# Fitting a minibinder to a family I36 peptidase inhibitor

The binder covers a patch of strands and neighbouring loops on the peptidase inhibitor family I36 protein from Streptomyces mesophilus. This surface mixes positively charged lysines and arginines with hydrophobic and small polar side chains. All structures and binding effects described here are computed, and confirming them would take experiments.

Target sequence: MAKHLRAWTAAAATTAAAAALVAVPGTAQAGNSTVKGCPSGYVCAYDGTGLSGSIVRKTEGSWTATGYKVKSLFNNGRAQTGADHIRYKGIISYGDGWYATVKGCLHYSTGSAADADSYASFPGRARISTATWGGECGSGEETREIGPRFRA

Starting binder, 90 residues: QKEYEETEEEEEKREKLIKELKKVARKLYQKMKKGKEITKEEMEKYADRITELAYLLLKKYGYPDLEDEEDKREVFLLLPYMLYEEDKEQ

The two are predicted to dock like this:
């Protein structure tokens, strides 16, 4: 049982890591690197879409109760079972009295560029209330889920 | 007041407001998820308690940027997410 798990895990890790580590000894550690100014191990929020502009907030820990205006959110966390995906939620303002809820689950990024499922860009302006480290995104969890628009 | 450390009285008030607002937070969240209007009357009905909670949170943790009416409205809509998540932590 443990021997078969080790062999399966080693084969998967060898496929991803062997290309990077064997070919270039002494390079960066396995896993992600700094991407768009977001250090390895961090969740980062930007004032531009597509991880553009400036980082307005970053943290290695879970994110609670802020109010920062953001346009994109990026999970550059390191692989850590149970604690390497970011679930977030917040409010989007479209600027004309129309709003929507937003939530999503971000996979951690694994390379020198942000993976498509590791970040979200927001229309309008967003305020993210929480971004919490947790386990794997479920099959029904999108990278970005924008709810119906509502007036307020 | 002299220090930005929360007093025991302020802590009790914050916790009491959170408990009182849980049902309101759930109602607002369900409406938002369904695309239903959050009316001015509804916001005014809960505004005092949500504003009081927001000030206690500002004092304790610091909030950036509440300079215009859109900022304030966004935070007012955002707080149901905070309160709803705490309800789940029971």
């Amino acid at each position: 049982m443990a021997k078969h798990l080790r062999a399966w895990t080693a084969a998967a890790a060898t496929t991803a890591a062997a290309a990077a580590l064997v070919a270039v000894p002494g390079t960066a550690q396995a896993g992600n690197s700094t991407v768009k100014g977001c250090p390895s191990g961090y969740v980062c929020a930007y004032d531009g879409t597509g991880l553009s502009g400036s980082i307005v907030r970053k943290t290695e820990g879970s994110w609670t109760a802020t109010g920062y205006k953001v346009k994109s959110l990026f999970n550059n966390g390191r692989a850590q079972t149970g604690a390497d995906h970011i679930r977030y939620k917040g409010i989007i303002s479209y600027g004309d009295g129309w709003y929507a809820t937003v939530k999503g689950c971000l996979h951690y990024s694994t390379g020198s560029a942000a993976d498509a499922d590791s970040y979200a860009s927001f229309p309008g302006r967003a305020r993210i209330s929480t971004a919490t480290w947790g386990g794997e995104c479920g099959s029904g969890e999108e990278t970005r889920e924008i709810g119906p628009r509502f007036r307020a | 007041q002299k220090e930005y450390e929360e007093t025991e009285e302020e802590e009790e008030k914050r916790e009491k407001l959170i408990k009182e607002l849980k049902k309101v937070a759930r109602k607002l969240y369900q409406k938002m998820k369904k695309g239903k209007e959050i009316t001015k009357e509804e916001m005014e009905k809960y505004a005092d308690r949500i504003t009081e909670l927001a000030y206690l949170l500002l004092k304790k943790y610091g909030y950036p940027d509440l300079e215009d009416e859109e900022d304030k409205r966004e935070v007012f809509l955002l707080l149901p997410y905070m309160l709803y998540e705490e309800d789940k932590e029971q």

Every substitution is made in the binder, on the best design so far, called the incumbent.

## Mutant 1

Binder Lys33 sits near the like-charged target Lys103, and binder Lys36 grazes target Phe150 and Arg151. Binder Tyr63 rests against target Ala65 and Thr66, and binder Met82 against that same alanine. Is complex formation predicted to be favoured or disfavoured by Lys33Glu+Lys36Glu+Tyr63Glu+Met82Tyr?

Result: Favoured, and this mutant becomes the incumbent. The binder's loop residue Glu63 lies along target Thr66, Gly67 and Tyr68, hydrogen-bonding to the glycine backbone. Binder Glu33 hydrogen-bonds to target Thr101, and binder Tyr82 meets target Thr64. Less repulsion and new hydrogen bonds probably help, but no substitution can be credited alone.

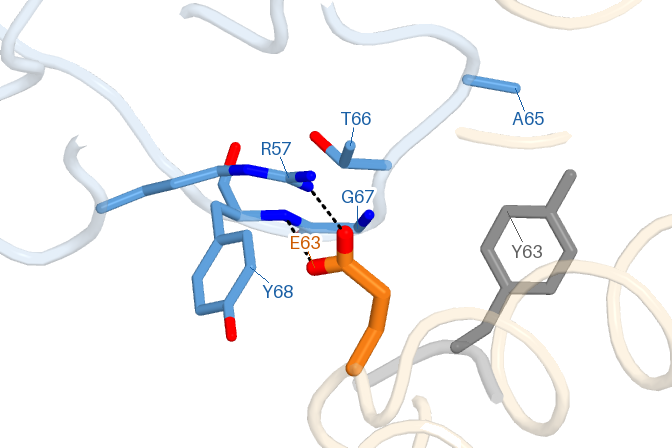
Tyr63Glu beside target Ala65 to Tyr68, with the old side chain gray, the new one orange and target residues blue. Here and below, any dashes link polar atoms that lie close in one sampled model; the text follows the consensus of the predictions, so the two can differ.

## Mutant 2

In binder helix 3, Asp71 forms salt bridges with target Lys69, Arg125 and Arg127, while Tyr81 covers target Lys89, Gly90 and Thr101. Binder Leu66 skims the surface, and Glu42 has no lasting contact. Is Glu42Asp+Leu66Phe+Asp71Glu+Tyr81Asn predicted to be affinity-enhancing, affinity-reducing or neutral?

Result: Strongly affinity-reducing, with no reliable model of the complex. Disturbed salt bridges are one plausible cause among four simultaneous changes.

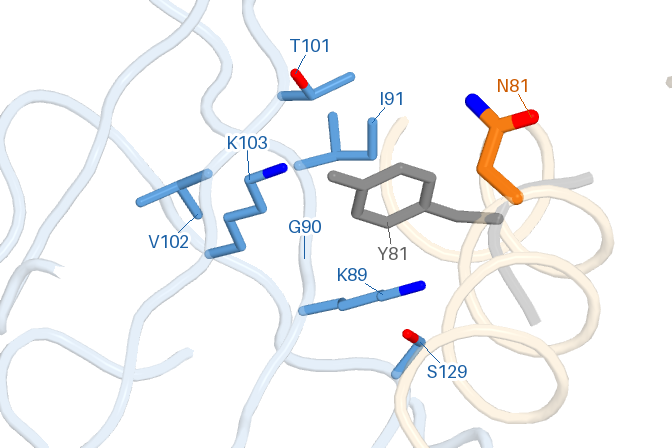
Tyr81Asn, overlaid on the earlier pose, near target Lys89, Gly90 and Thr101.

## Mutant 3

The binder's loop residue Glu85 forms a salt bridge with target Lys89. Which way does predicted affinity move with Glu85Asp?

Result: Essentially nowhere, so the incumbent stays. The shorter side chain keeps the bridge, suggesting that either acid serves here.

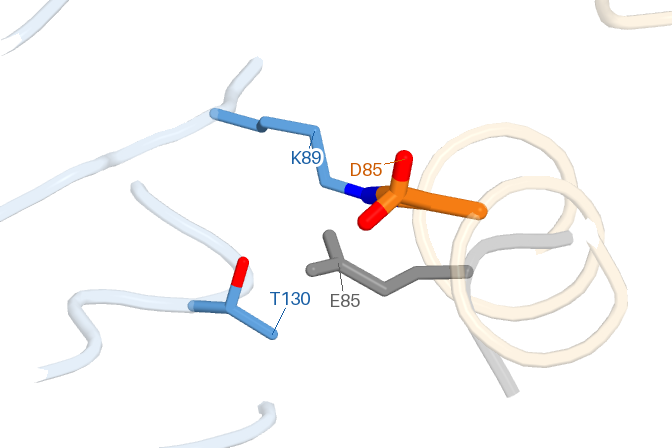
Glu85Asp with target Lys89 and Thr130.

## Mutant 4

Leu78, in binder helix 3, nestles among target Gly90, Ile91, Arg127 and Ser129, and binder Glu63 holds the target's Thr66 loop. Binder Lys34 brushes target Pro148, while binder Glu3 makes no stable contact. What verdict describes the predicted binding consequence of Glu3Arg+Lys34Gln+Glu63Val+Leu78His?

Result: Decline. It is large, and the binder cannot be placed with confidence. Valine lacks a hydrogen-bonding side chain and histidine may fit the leucine's site poorly, but their effects cannot be separated.

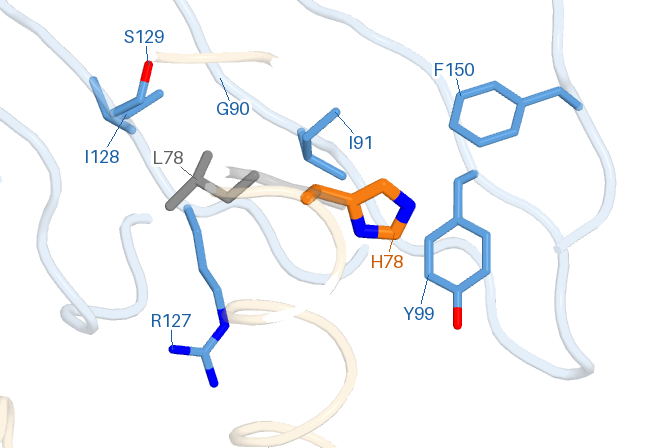
Leu78His, overlaid on the earlier pose, among target Gly90, Ile91, Arg127 and Ser129.

## Mutant 5

Binder Glu70 and Glu74 hydrogen-bond to target Ser93, and Glu74 also pairs with target Arg125 and Arg127. Binder Leu77 touches target Tyr99, Phe150 and Ala152, whereas binder Leu57 has no regular partner. Is predicted binding better after Leu57Glu+Glu70Asp+Glu74Arg+Leu77Arg, or not?

Result: Not. It is far worse, and no dependable complex emerges. Two new arginines facing an already positive surface could explain this, although neither is tested alone.

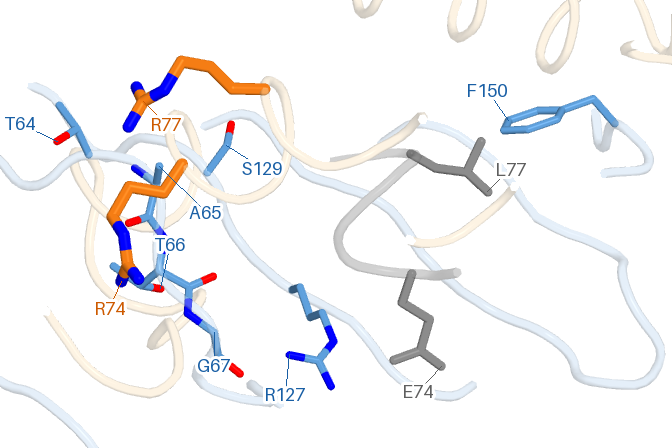
Glu74Arg+Leu77Arg, overlaid on the earlier pose, with target Thr66, Arg127 and Phe150.

## Mutant 6

Met32, in binder helix 1, lies against target Ile91 and Phe150. Does Met32Ile leave predicted binding unchanged?

Result: Yes, roughly, and the substitution is not kept. Isoleucine retains only the phenylalanine contact, while binder Tyr29 replaces binder Glu33 against target Thr101. These shifts may offset one another.

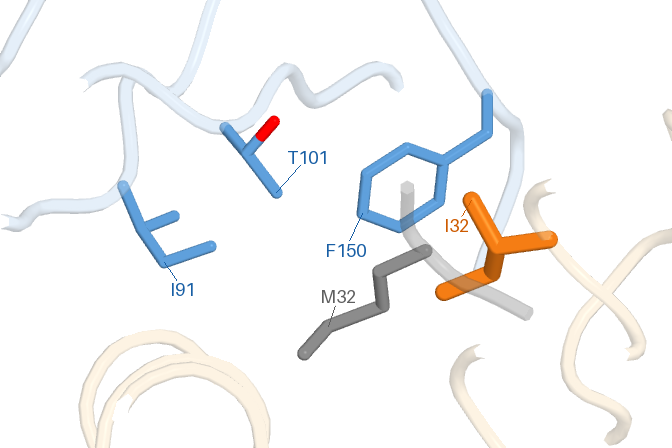
Met32Ile with target Ile91, Thr101 and Phe150.

## Mutant 7

Binder Tyr81 spreads across target Lys89, Gly90 and Thr101. Does the prediction favour or disfavour complex formation with Tyr81Thr?

Result: It favours it, making this the new incumbent. Threonine hydrogen-bonds to target Ser129, touches target Ile91 and makes a backbone hydrogen bond with target Lys89. Elsewhere, binder Glu33 gains a salt bridge to target Lys103, while binder Asp71 loses its bridge to target Arg125. A compact side chain with a hydroxyl may fit these strands better than a bulky ring.

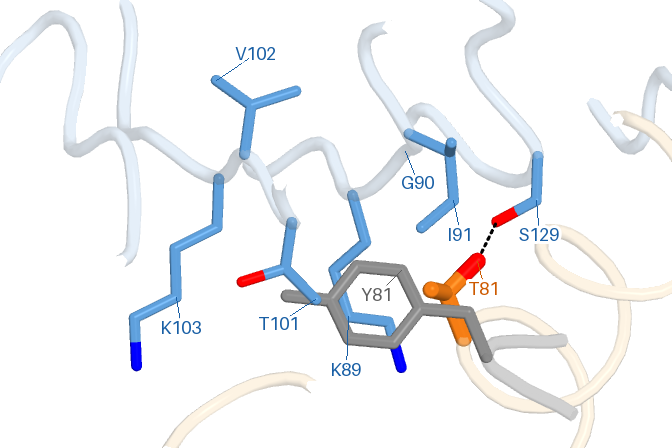
Tyr81Thr with target Lys89, Ile91, Thr101 and Ser129.

## Mutant 8

Lys60, in binder helix 2, has no persistent contact with the target. How should Lys60Leu be classified for predicted affinity: enhancing, reducing or neutral?

Result: Sharply reducing, with no trustworthy binding arrangement. The interface contacts do not explain this loss.

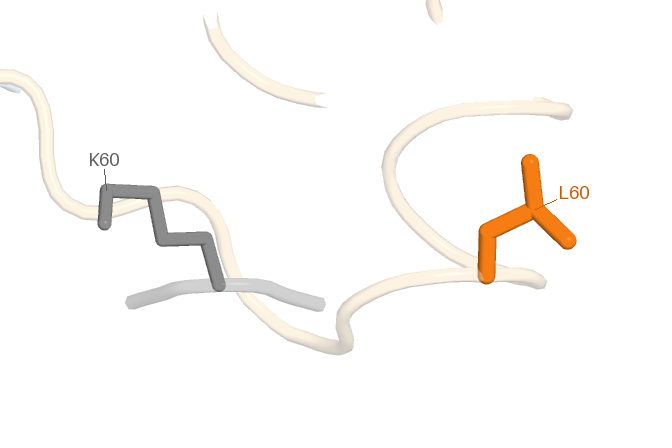
Lys60Leu, overlaid on the earlier pose, with no target residue close enough to draw.

## Mutant 9

Leu57, also in binder helix 2, only just reaches target Thr66. In which direction does computed affinity move with Leu57Ser?

Result: Downward. Serine makes no lasting contact, and despite gains elsewhere, binder Glu63 loses its hydrogen bonds to target Thr66 and its contact with target Ala65. The leucine may help position the binder's loop.

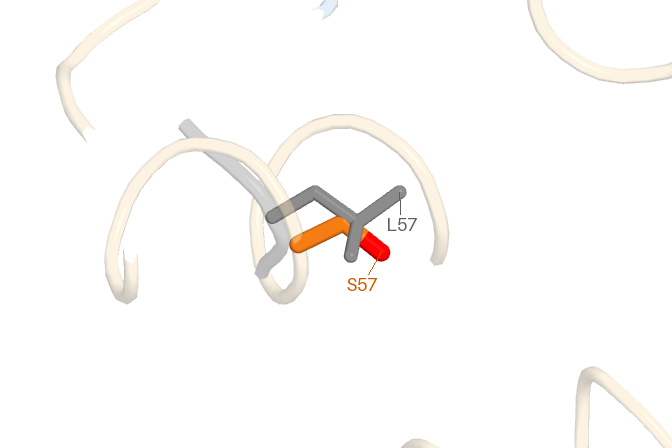
Leu57Ser, with the old binder overlaid on the new pose and no target residue near enough to show.

## Mutant 10

Binder Leu78 now contacts target Thr66, Gly90, Ile91, Arg127 and Ser129. What is the modelled effect of Leu78Gln on binding?

Result: Decline. Glutamine adds hydrogen bonds to target Ser129 but gives up target Gly90 and Ile91. Hydrophobic packing seems more valuable here than extra polar bonds, perhaps because an amide must shed water to enter the site.

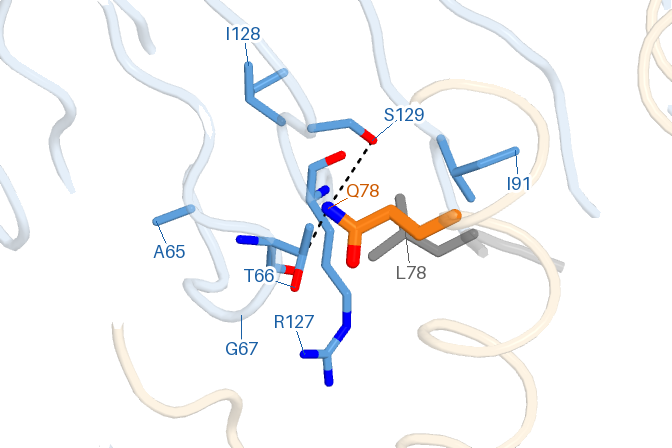
Leu78Gln with target Thr66, Ile91, Arg127 and Ser129.

## Mutant 11

Lys2, in the binder's N-terminal loop, has no consistent partner on the target. Is binding expected to be better after Lys2Pro, or not?

Result: Not better; it is about the same, and the incumbent stays. Proline finds no partner either, so this end probably contributes little.

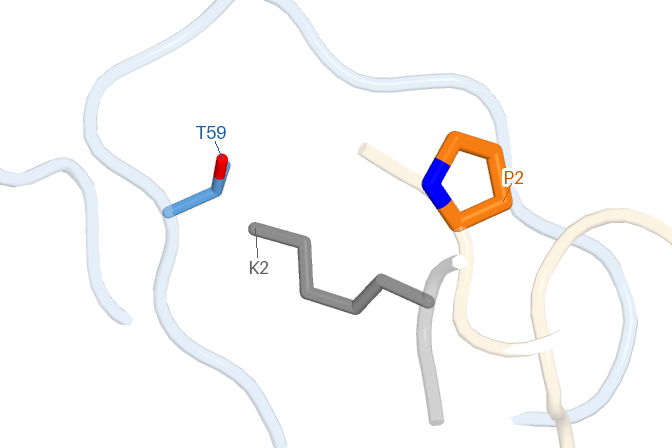
Lys2Pro with target Thr59.

## Mutant 12

Binder Leu58 touches target Thr66, and binder Glu63 hydrogen-bonds to target Thr66 and Gly67. Binder Leu77 sits among target Ile91, Tyr99, Phe150 and Ala152, while binder Thr81 bonds to target Lys89 and Ser129. Does Leu58Gln+Glu63Tyr+Leu77Phe+Thr81Tyr leave computed binding unchanged?

Result: No, it falls steeply, leaving the binder's placement uncertain. Restoring both starting tyrosines probably forfeits useful hydrogen bonds, and replacing the leucines may disturb packing. Their individual shares are unknown.

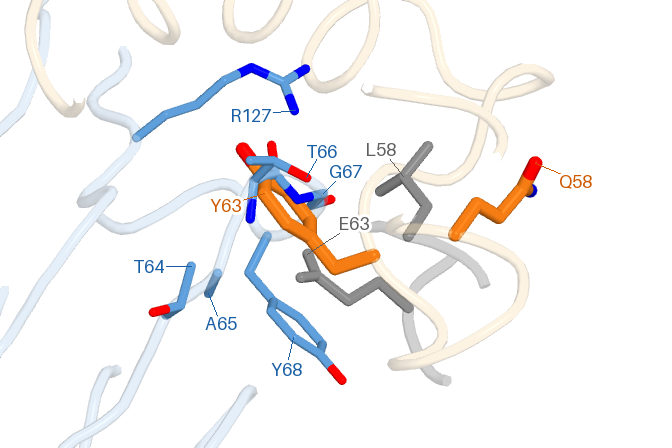
Leu58Gln+Glu63Tyr, overlaid on the earlier pose, beside target Thr64 to Tyr68.

## Mutant 13

Binder Tyr61 leans on target Thr64, and binder Glu63 spans target Ala65 to Tyr68. Binder Lys34 and Gly62 lightly touch target Pro148 and Tyr68, respectively. Is modelled complex formation favoured or disfavoured by Lys34Asn+Tyr61Lys+Gly62Val+Glu63His?

Result: Disfavoured. Binder Lys61 and Val62 make no stable contacts, His63 merely grazes target Tyr68, and binder Pro64 loses its packing on that tyrosine. This stretch's looser hold is the likely cause, though no single substitution is isolated.

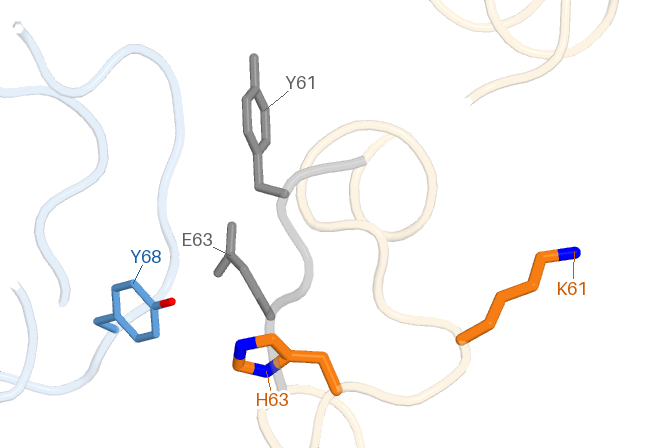
Tyr61Lys+Glu63His near target Tyr68, with the old binder overlaid on the new pose.

## Mutant 14

Binder Asp71 forms salt bridges with target Lys69 and Arg127. Is Asp71Glu expected to be affinity-enhancing, affinity-reducing or neutral?

Result: Greatly affinity-reducing, with no convincing complex. The charge is unchanged, so the extra methylene may misplace the carboxylate between its partners. This substitution could also account for mutant 2, leaving the effect of Tyr81Asn unresolved.

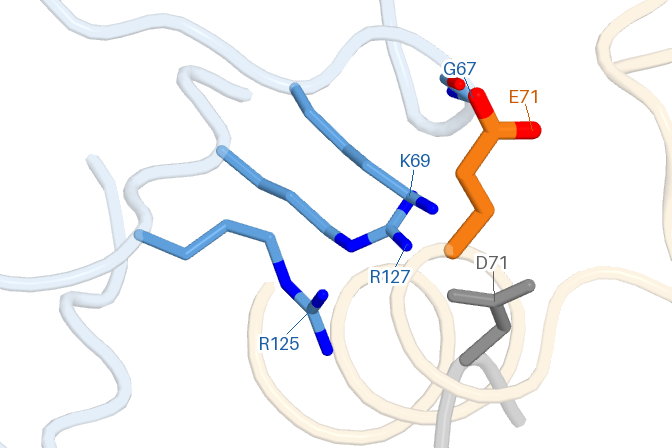
Asp71Glu, overlaid on the earlier pose, with target Lys69, Arg125 and Arg127.

## Mutant 15

Binder Glu74 pairs with target Arg125 and Arg127, and binder Met43 touches target Ala152. Binder Tyr84 makes a backbone hydrogen bond with target Lys89, while binder Glu85 now lacks a lasting contact. Where does predicted affinity go with Met43Val+Glu74Gln+Tyr84Met+Glu85Lys?

Result: Downward. Binder Gln74 exchanges both salt bridges for hydrogen bonds, Val43 loses contact and Met84 only brushes target Lys89. Binder Glu63 also loses its bonds to target Thr66. Poorer charge matching plausibly contributes, alongside these other losses.

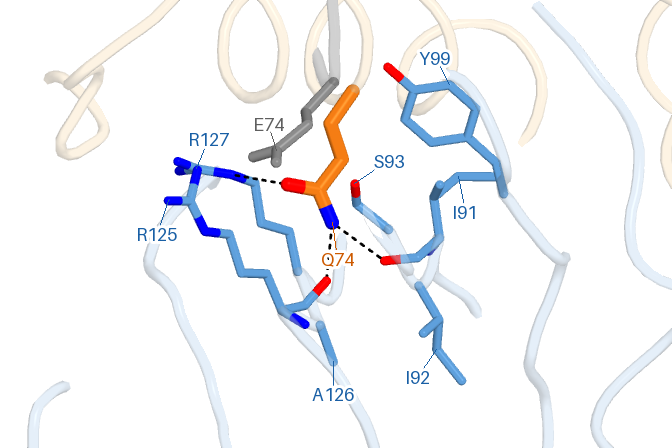
Glu74Gln with target Ile91, Ser93, Arg125 and Arg127.

## The final design

The best design is mutant 7, which carries Lys33Glu+Lys36Glu+Tyr63Glu+Tyr81Thr+Met82Tyr and is predicted to bind far better than the start.

Final sequence: QKEYEETEEEEEKREKLIKELKKVARKLYQKMEKGEEITKEEMEKYADRITELAYLLLKKYGEPDLEDEEDKREVFLLLPTYLYEEDKEQ

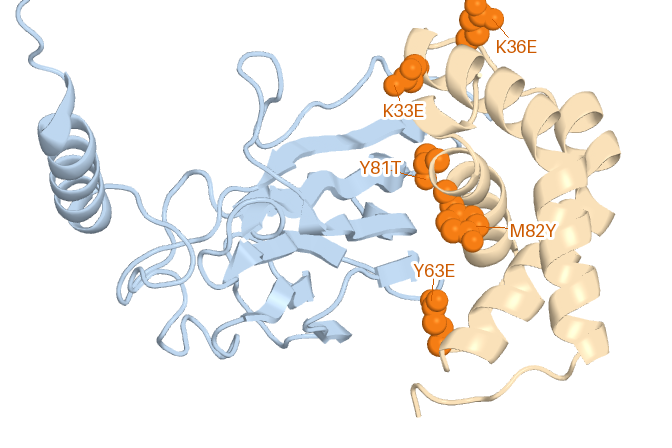
The whole final complex, with the target pale blue, the binder pale orange and side chains differing from the start as orange spheres.

## What this target wants

The predictions favour an interface carried by binder helix 3. Aspartate at 71 and glutamate at 74 meet the cluster of target Lys69, Arg125 and Arg127. Leucines at binder positions 77 and 78 pack around target Ile91, and threonine at binder position 81 reaches target Ser129. Single substitutions support the choices at 71, 78 and 81, while 74 and 77 rest on contacts and combined changes.

Around this helix, the models favour binder Glu63 against the target's Thr66 loop, binder Glu33 near target Lys103, and binder Tyr61 and Tyr82 against target Thr64, although none is tested alone.

In the binder, the predictions argue against lengthening Asp71, making Leu78 polar and, less directly, pointing positive charges at the basic cluster. They also favour keeping Leu57 and Lys60, where substitutions can be costly despite little or no contact with the target.